Side-chain swaps in an antibody against an anti-sigma factor antagonist

The target is an anti-sigma factor antagonist from Pseudomonadota, or possibly one domain of that protein. Its site is a patch of helical surface rich in leucine and phenylalanine, bordered by arginines and by a loop of acidic and small residues.

Target sequence: MSIELEAFPRDGMTVVVVKGEIDGSSAPKLQEKILPLLQNDSALVLDLGAVSYMSSAGLRMLLLLYRHAASHNGRVAIAGLAESIRDTMEITGFLKFFTVANSVDEALQTLKKG

Starting antibody Fv: VH: QVQLQESGPGLVKPSETLSLTCTVSGFSVSSYDLHWVRQAPGKGLEWLGVIYSRGETDYNTPFTSRLTISVDTSKNQFSLKLSSVTAADTAVYYCARSKNGYLDHWGQGTLVTVSS VL: EIVLTQSPDFQSVTPKEKVTITCRASQSVVLLLHWYQQKPDQSPKLLIKHISTLASGIPSRFSGSGSGTDFTLTINSLEAEDAATYYCQQSLEEPLTFGQGTKLEIK

The two are predicted to dock like this:
Amino acid sequence: MSIELEAFPRDGMTVVVVKGEIDGSSAPKLQEKILPLLQNDSALVLDLGAVSYMSSAGLRMLLLLYRHAASHNGRVAIAGLAESIRDTMEITGFLKFFTVANSVDEALQTLKKG
Amino acid sequence: QVQLQESGPGLVKPSETLSLTCTVSGFSVSSYDLHWVRQAPGKGLEWLGVIYSRGETDYNTPFTSRLTISVDTSKNQFSLKLSSVTAADTAVYYCARSKNGYLDHWGQGTLVTVSS
Amino acid sequence: EIVLTQSPDFQSVTPKEKVTITCRASQSVVLLLHWYQQKPDQSPKLLIKHISTLASGIPSRFSGSGSGTDFTLTINSLEAEDAATYYCQQSLEEPLTFGQGTKLEIK
């Protein structure tokens, strides 16, 4: 029901951990908190491992984060997607806009190399 | 077979409330995002708002004070109420569904005329 | 709000010709751009979703392309039944918005 967000620095990047459900009521709140963290030339790992549900509003939020990062020469990686959410993003073509990893550690390693 | 059907009065007096119901079959109103779109005679399509499958609503800016979209899961219906109507609200009103932001099924539309 | 501008507003076309309709967005919609066909006295019908994916039952003479802010609907070898008004629509940001429409008539 409630959405929880925690952000902290790691390896020169920002890790944002989200827990709960991302729907039409929570997605705008998350967006408001995450957008300021996408500064010029920055990298952000969005840990969705504790996200049990994502509506169409949540998927739109991810694309809005991508658009913001792209306009600021930044990068967004996603870690820990539930299989059903990942499959939906793959079928719709959304997944190609993000670096996707199974864990935060993997996402950080991928972003360091590139 | 997925079907949506609008119903309600075709004539509404100025300053009154326009009330429409969309009856659906072939899917549950709780499983899709449900939209209202209108089209004034000879004009283009105007998005009015949505009720998401989890119950949240979002309305187009000009309508935020006048529009209510609600759902009745027991009847598999959703509805539109638009208060304080004027002649500018004369249009064909469509209900439609989405899951990924595109409107894959639409009702046949119902003309609502606002006139004294 | 993202404004979608279609071109042309109206086009009279000959059967079997190739027809191109454009849609320009005021901001990037990434891939969330869709096309609808509305025949006279009918409700709109989903034609293409996510730039280029044909909806179920849509003939292969229809195709979509583009990216970001510039999108194109193409009808290859126009048929008489394609006389209709065509709308683009974006779903990246609320409010959802439609282009003003492009009306195709058969000569």

Binder residues carry the label VH or VL, and residues without a chain label belong to the target. Numbering runs sequentially along each chain, not by an antibody scheme. All structures and outcomes here come from computation, and none was measured in an experiment.

In the starting model, VL covers the hydrophobic patch around target L63, L64, F94 and F97, and its glutamates pair with R60 and R67. VH forms hydrogen bonds to S56 and R60 and meets the loop that runs from E21 to S25. Each variant is made from the best design so far, called the working design, and is compared with it.

The first variant, VL L92Y in CDR-L3, is predicted to weaken binding greatly. The leucine rests against target L63, L64 and R67, while the tyrosine variant cannot be placed on the target with confidence. A longer, rigid ring with a polar tip may fit poorly against this helix, but there are no reliable new contacts to confirm that. The leucine stays.

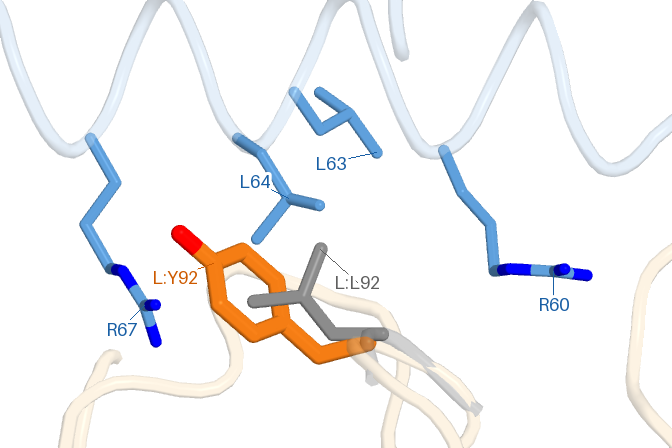
VL L92Y is overlaid on the earlier design's pose, with the old side chain in gray, the new one in orange and target R60, L63, L64 and R67 in blue. Here and below, any dashes link polar atoms that lie close in one sampled model; a bond that most other predictions lack is treated as absent in the text.

One position along, VL E93Y scores far below the working design. The glutamate forms a salt bridge with target R67 and lies against L64. Tyrosine cannot supply that negative charge, which is a plausible cause, although the modelled complex is too uncertain to show what the ring does instead.

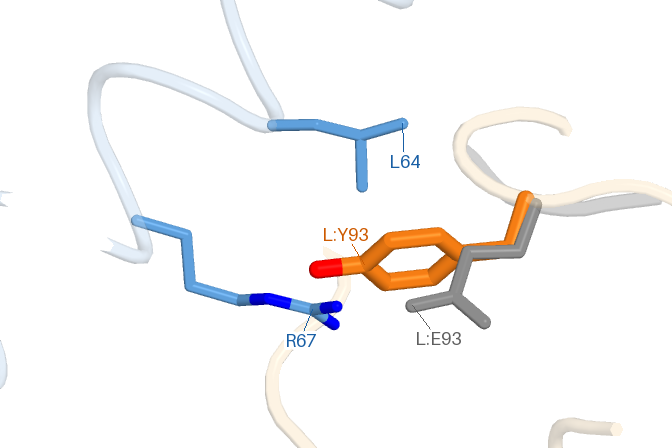
VL E93Y is superimposed on the earlier pose beside target L64 and R67.

With VH N100Y in CDR-H3, predicted affinity rises sharply. The asparagine only grazes target L59, whereas the tyrosine packs against T88 and T92. Its ring probably fills space that the short amide leaves empty, covering the threonines' partly nonpolar surface. Contacts also appear elsewhere: VH Y52 meets A57, and VL Q27 forms a hydrogen bond to R67. This variant becomes the working design.

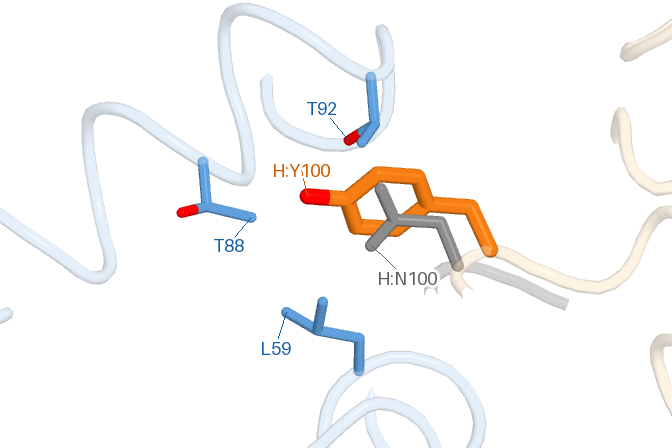
VH N100Y is shown with target L59, T88 and T92.

VH E56T, in CDR-H2, brings a large fall in predicted affinity. The glutamate lies along target D23, G24 and S25, with its negative charge close to that of D23. Threonine removes this apparent repulsion, yet no dependable binding pose emerges. The longer side chain's fit along the loop may be worth more than the like charges cost, and the glutamate is retained.

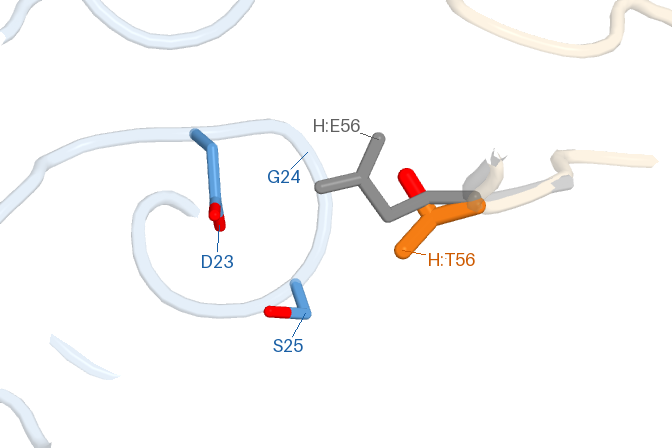
VH E56T is laid onto the earlier pose next to target D23, G24 and S25.

Back in CDR-L3, VL E93V is predicted to weaken binding severely. Valine is too short and nonpolar to reproduce the glutamate's salt bridge with target R67, and the uncertain pose leaves open whether it still reaches L64. Since a large and a small uncharged residue both fare badly here, the charge pair seems to matter.

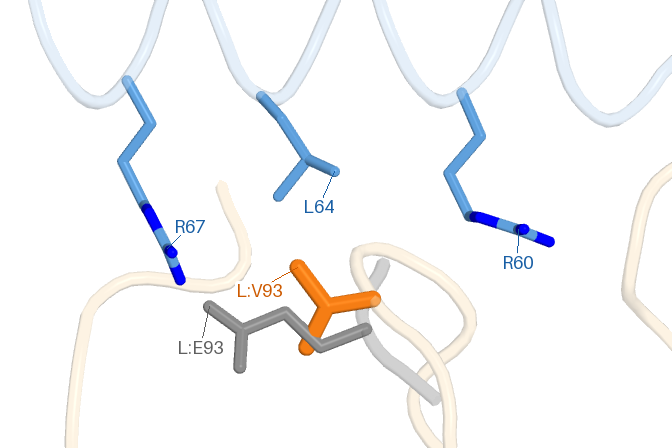
VL E93V is overlaid on the earlier pose near target R60, L64 and R67.

The CDR-H3 swap VH Y100I scores far below the working design. The tyrosine lies on target T88 and T92, and the isoleucine variant yields no trustworthy arrangement to compare with it. Hydrophobicity alone appears insufficient, perhaps because a short, branched side chain lacks the reach and flat face of the ring.

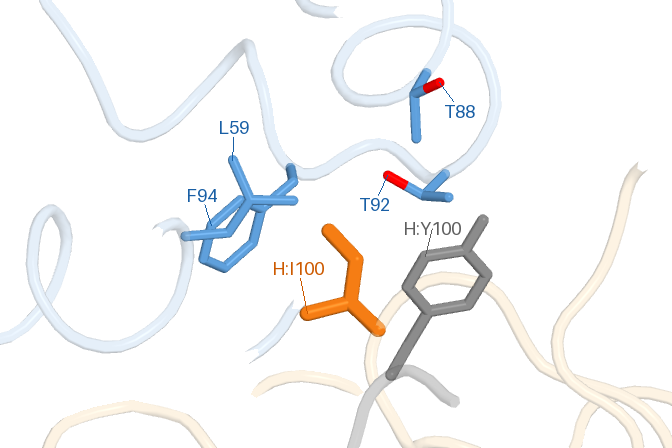
VH Y100I appears with target L59, T88, T92 and F94.

In CDR-L2, VL H50F is predicted to strengthen binding. In the working design the histidine touches target F94, while the phenylalanine touches both F94 and T92. The swap preserves a flat ring but removes its polar nitrogens, which likely suits this largely nonpolar part of the site. It is carried forward.

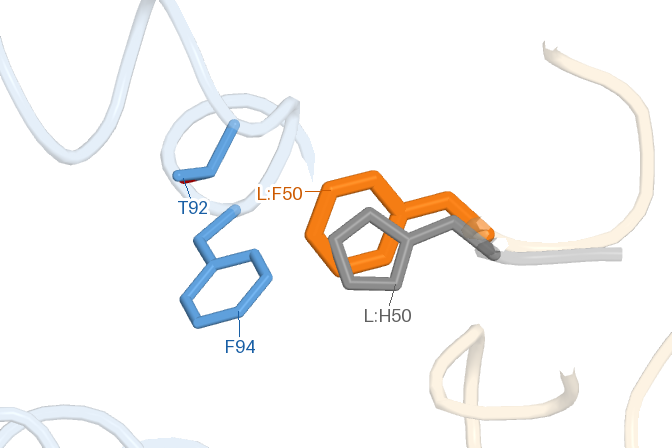
VL H50F is shown beside target T92 and F94.

With VL E94L in CDR-L3, predicted affinity rises. The glutamate both packs against target R60 and forms a salt bridge with it. Leucine keeps only the packing, and neighboring VL E93 loses its contact with L64, so the contacts alone do not explain the gain. One possibility is that leucine covers the arginine's hydrocarbon stem without the cost of stripping water from a carboxylate. The swap joins the working design.

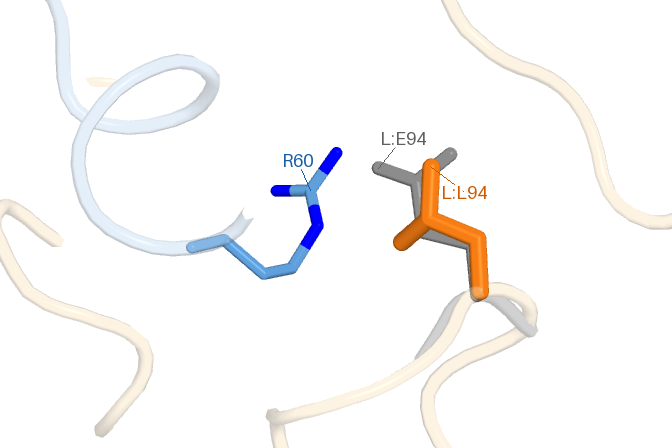
VL E94L is drawn with target R60.

VL L32I, in CDR-L1, scores below the working design. Both isomers contact target L63 and F94, but the variant loses the packing of VH Y52 against A57 and the hydrogen bond from VL Q27 to R67. Isoleucine branches closer to the backbone, which may shift how the whole antibody sits. Even a conservative swap can have effects far from its own position.

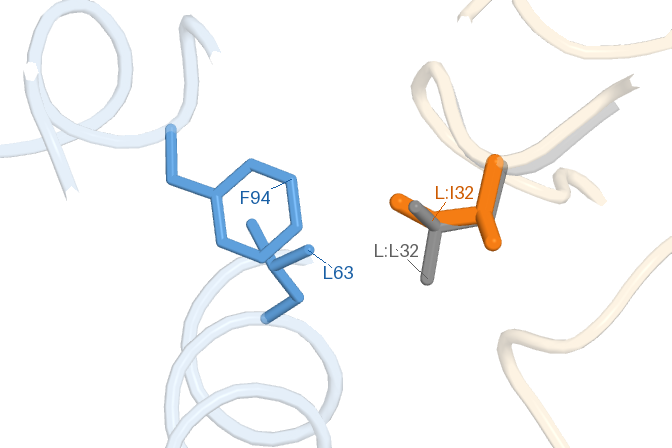
VL L32I is shown against target L63 and F94.

At the same position, VL L32R makes predicted affinity fall steeply. The leucine's contacts with target L63 and F94 give way to a complex with no well-defined pose. Arginine would bring a long, charged side chain among nonpolar ones, close to the positive R60. Together, the swaps here suggest that both the shape and the hydrophobicity of leucine count, and it stays.

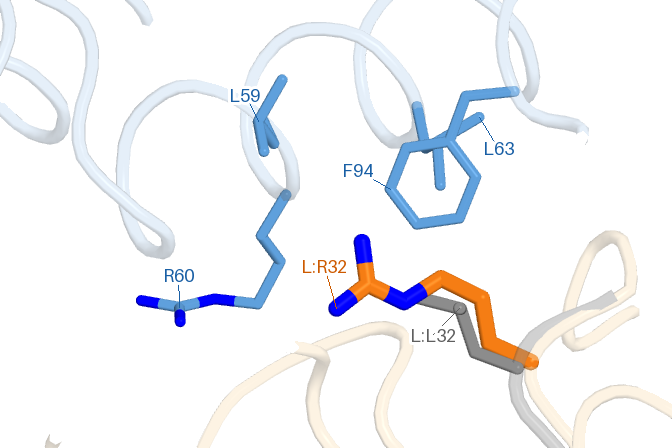
VL L32R is superimposed on the earlier pose among target L59, R60, L63 and F94.

VH K99L, in CDR-H3, leaves predicted affinity essentially unchanged. Lysine and leucine alike only brush target S56, so the chemistry of this side chain probably matters little to the interface. The hydrogen bond from VL Q27 to R67 disappears without an evident penalty. The working design keeps its lysine.

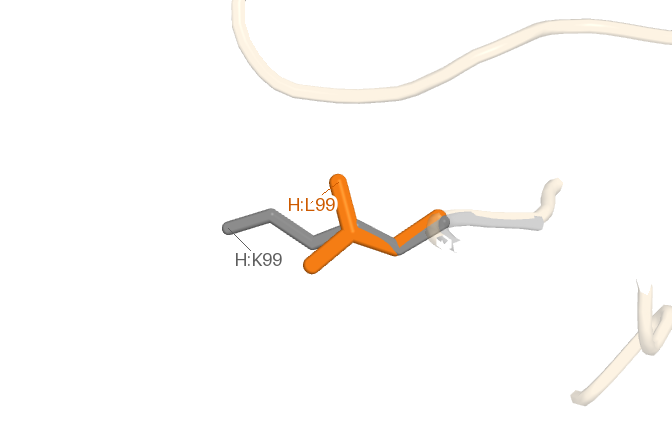
VH K99L is shown with no target residue near enough to draw.

In CDR-H2, VH R54Y is predicted to weaken binding greatly. The arginine forms a salt bridge with target E21 and leans on Y53. Tyrosine gives up both, instead packing against G24 and hydrogen bonding to its backbone. VH D33 also loses its hydrogen bond to S56, and VH Y52 comes away from G24 and A57. The new hydrogen bond appears to be poor compensation for the charge pair and the surrounding contacts.

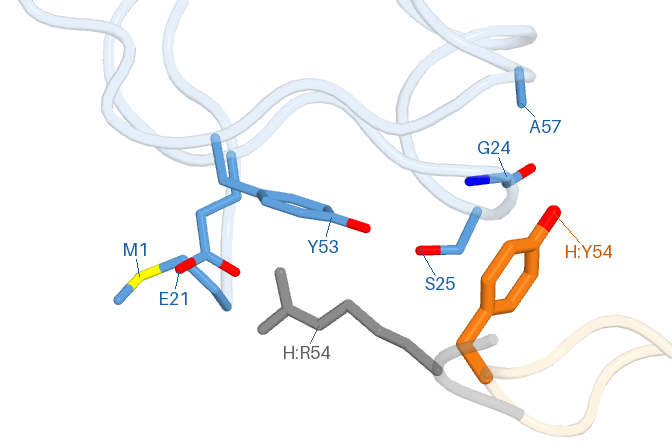
VH R54Y is shown with target E21, G24, S25, Y53 and A57.

The CDR-L1 variant VL L31I scores about level with the working design. Leucine contacts target L63, G93, F94 and F97, and isoleucine retains all but L63. The remaining hydrophobic packing seems to suffice, so this position tolerates an isomer that its neighbor VL L32 does not. With no clear gain, the swap is not adopted.

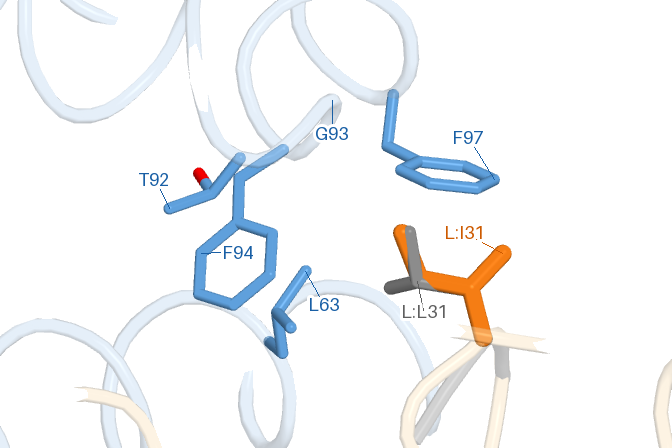
VL L31I is drawn among target L63, T92, G93, F94 and F97.

With VH Y100K in CDR-H3, predicted affinity falls sharply. In the working design the tyrosine now spans target L59, T88 and T92, of which lysine reaches only T92. VL E93 regains its contact with L64, evidently without making up the loss. Lysine is long but narrow and charged, and together with the isoleucine variant it suggests that the breadth of the ring is what suits this surface. The tyrosine stays.

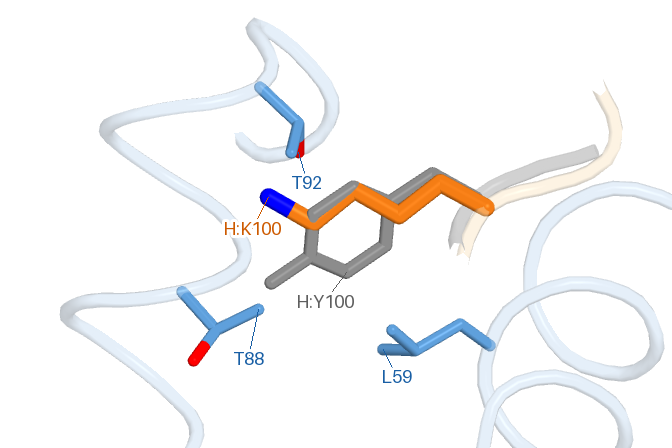
VH Y100K appears beside target L59, T88 and T92.

VL V30F, in CDR-L1, scores far below the working design. Valine sits against target Y66 and F97, and phenylalanine keeps both while adding L63 and R67. VL E93 also touches L64 again. Across the interface, however, VH Y52 loses A57, VH E56 loses G24 and VH Y100 loses L59. The bulky ring may act as a wedge that tilts VH away, so that more contact at one position gives a poorer fit overall.

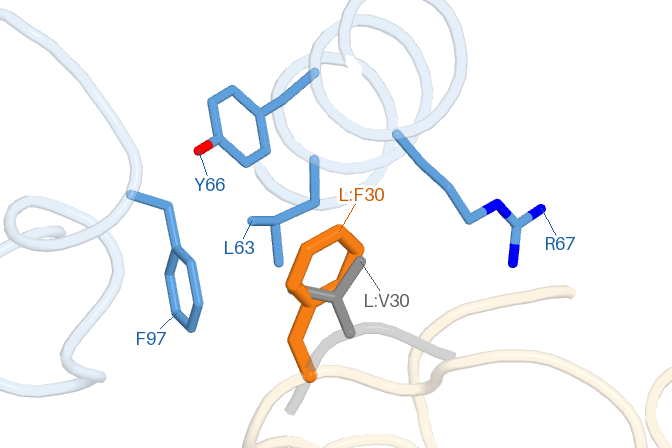
VL V30F is shown among target L63, Y66, R67 and F97.

The CDR-H2 swap VH Y52N is predicted to weaken binding severely. The tyrosine lies against target G24 and A57 and forms a hydrogen bond to R60, while asparagine makes no consistent contact with the target. Elsewhere, VH E56 gains a hydrogen bond to the backbone of G24 and VL E93 meets L64. Asparagine can form hydrogen bonds too, but it is probably too short to span the gap that the ring fills.

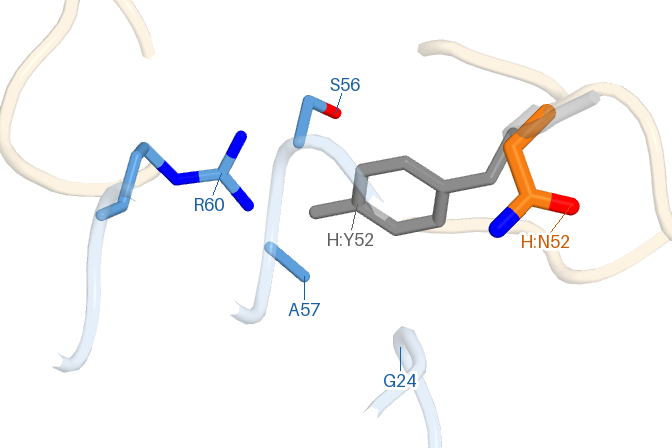
VH Y52N is drawn with target G24, S56, A57 and R60.

Predicted affinity falls with VH E56M, also in CDR-H2. The glutamate lies against target D23 and G24, whereas methionine touches only S25, and VH Y52 loses its packing with G24 and A57. As with threonine, removing the negative charge beside D23 does not help. Length alone seems insufficient too, and the glutamate may help to seat CDR-H2 along the target loop. The working design keeps it.

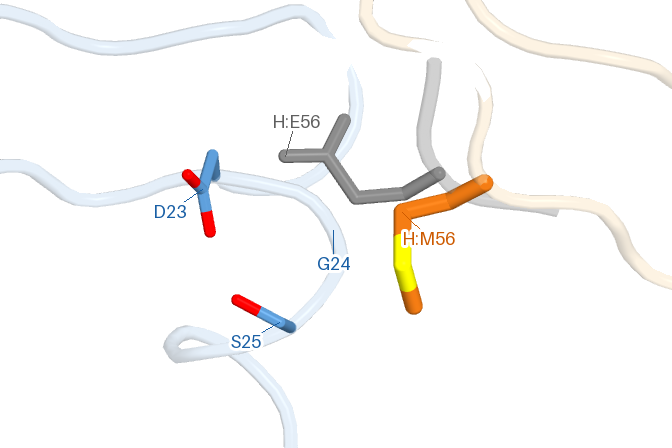
VH E56M is shown next to target D23, G24 and S25.

The best design overall combines VH N100Y with VL H50F/E94L. It scores far above the starting antibody, and its interface is modelled with confidence.

Final antibody Fv: VH: QVQLQESGPGLVKPSETLSLTCTVSGFSVSSYDLHWVRQAPGKGLEWLGVIYSRGETDYNTPFTSRLTISVDTSKNQFSLKLSSVTAADTAVYYCARSKYGYLDHWGQGTLVTVSS VL: EIVLTQSPDFQSVTPKEKVTITCRASQSVVLLLHWYQQKPDQSPKLLIKFISTLASGIPSRFSGSGSGTDFTLTINSLEAEDAATYYCQQSLELPLTFGQGTKLEIK

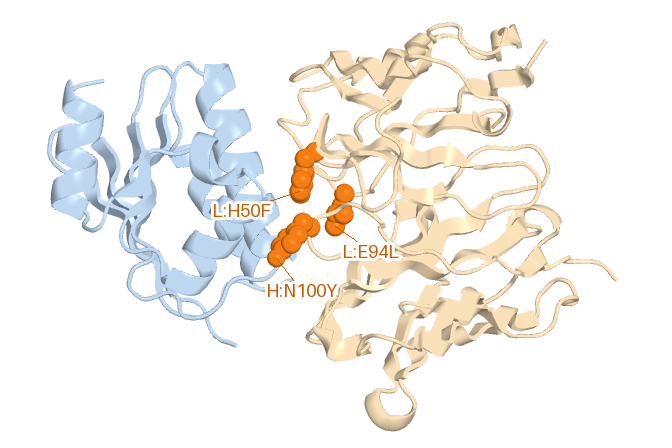
The whole final complex shows the target in pale blue and the antibody in pale orange, with the side chains of VH N100Y and VL H50F/E94L as orange spheres.

Against this target, the predictions favor closely fitted nonpolar side chains over the helical patch. A broad aromatic ring at VH 100 covers L59, T88 and T92, and phenylalanine at VL 50 adds packing against T92 and F94. Leucines at VL 32 and VL 92 flank L63, a small valine at VL 30 meets Y66 and F97, and either leucine or isoleucine serves at VL 31. Around the edge, the predictions favor arginine at VH 54 opposite E21, glutamate at VL 93 opposite R67 and tyrosine at VH 52 reaching R60. Charge matching is not a complete guide, since leucine scores above a salt-bridging glutamate at VL 94, and glutamate is the best residue tried at VH 56 despite nearby D23. VH 99 seems to matter little. The changes to avoid are bulky rings at VL 30 or VL 92, a positive charge or branching near the backbone at VL 32, loss of the rings at VH 52 or VH 100, and loss of the salt bridges to E21 or R67.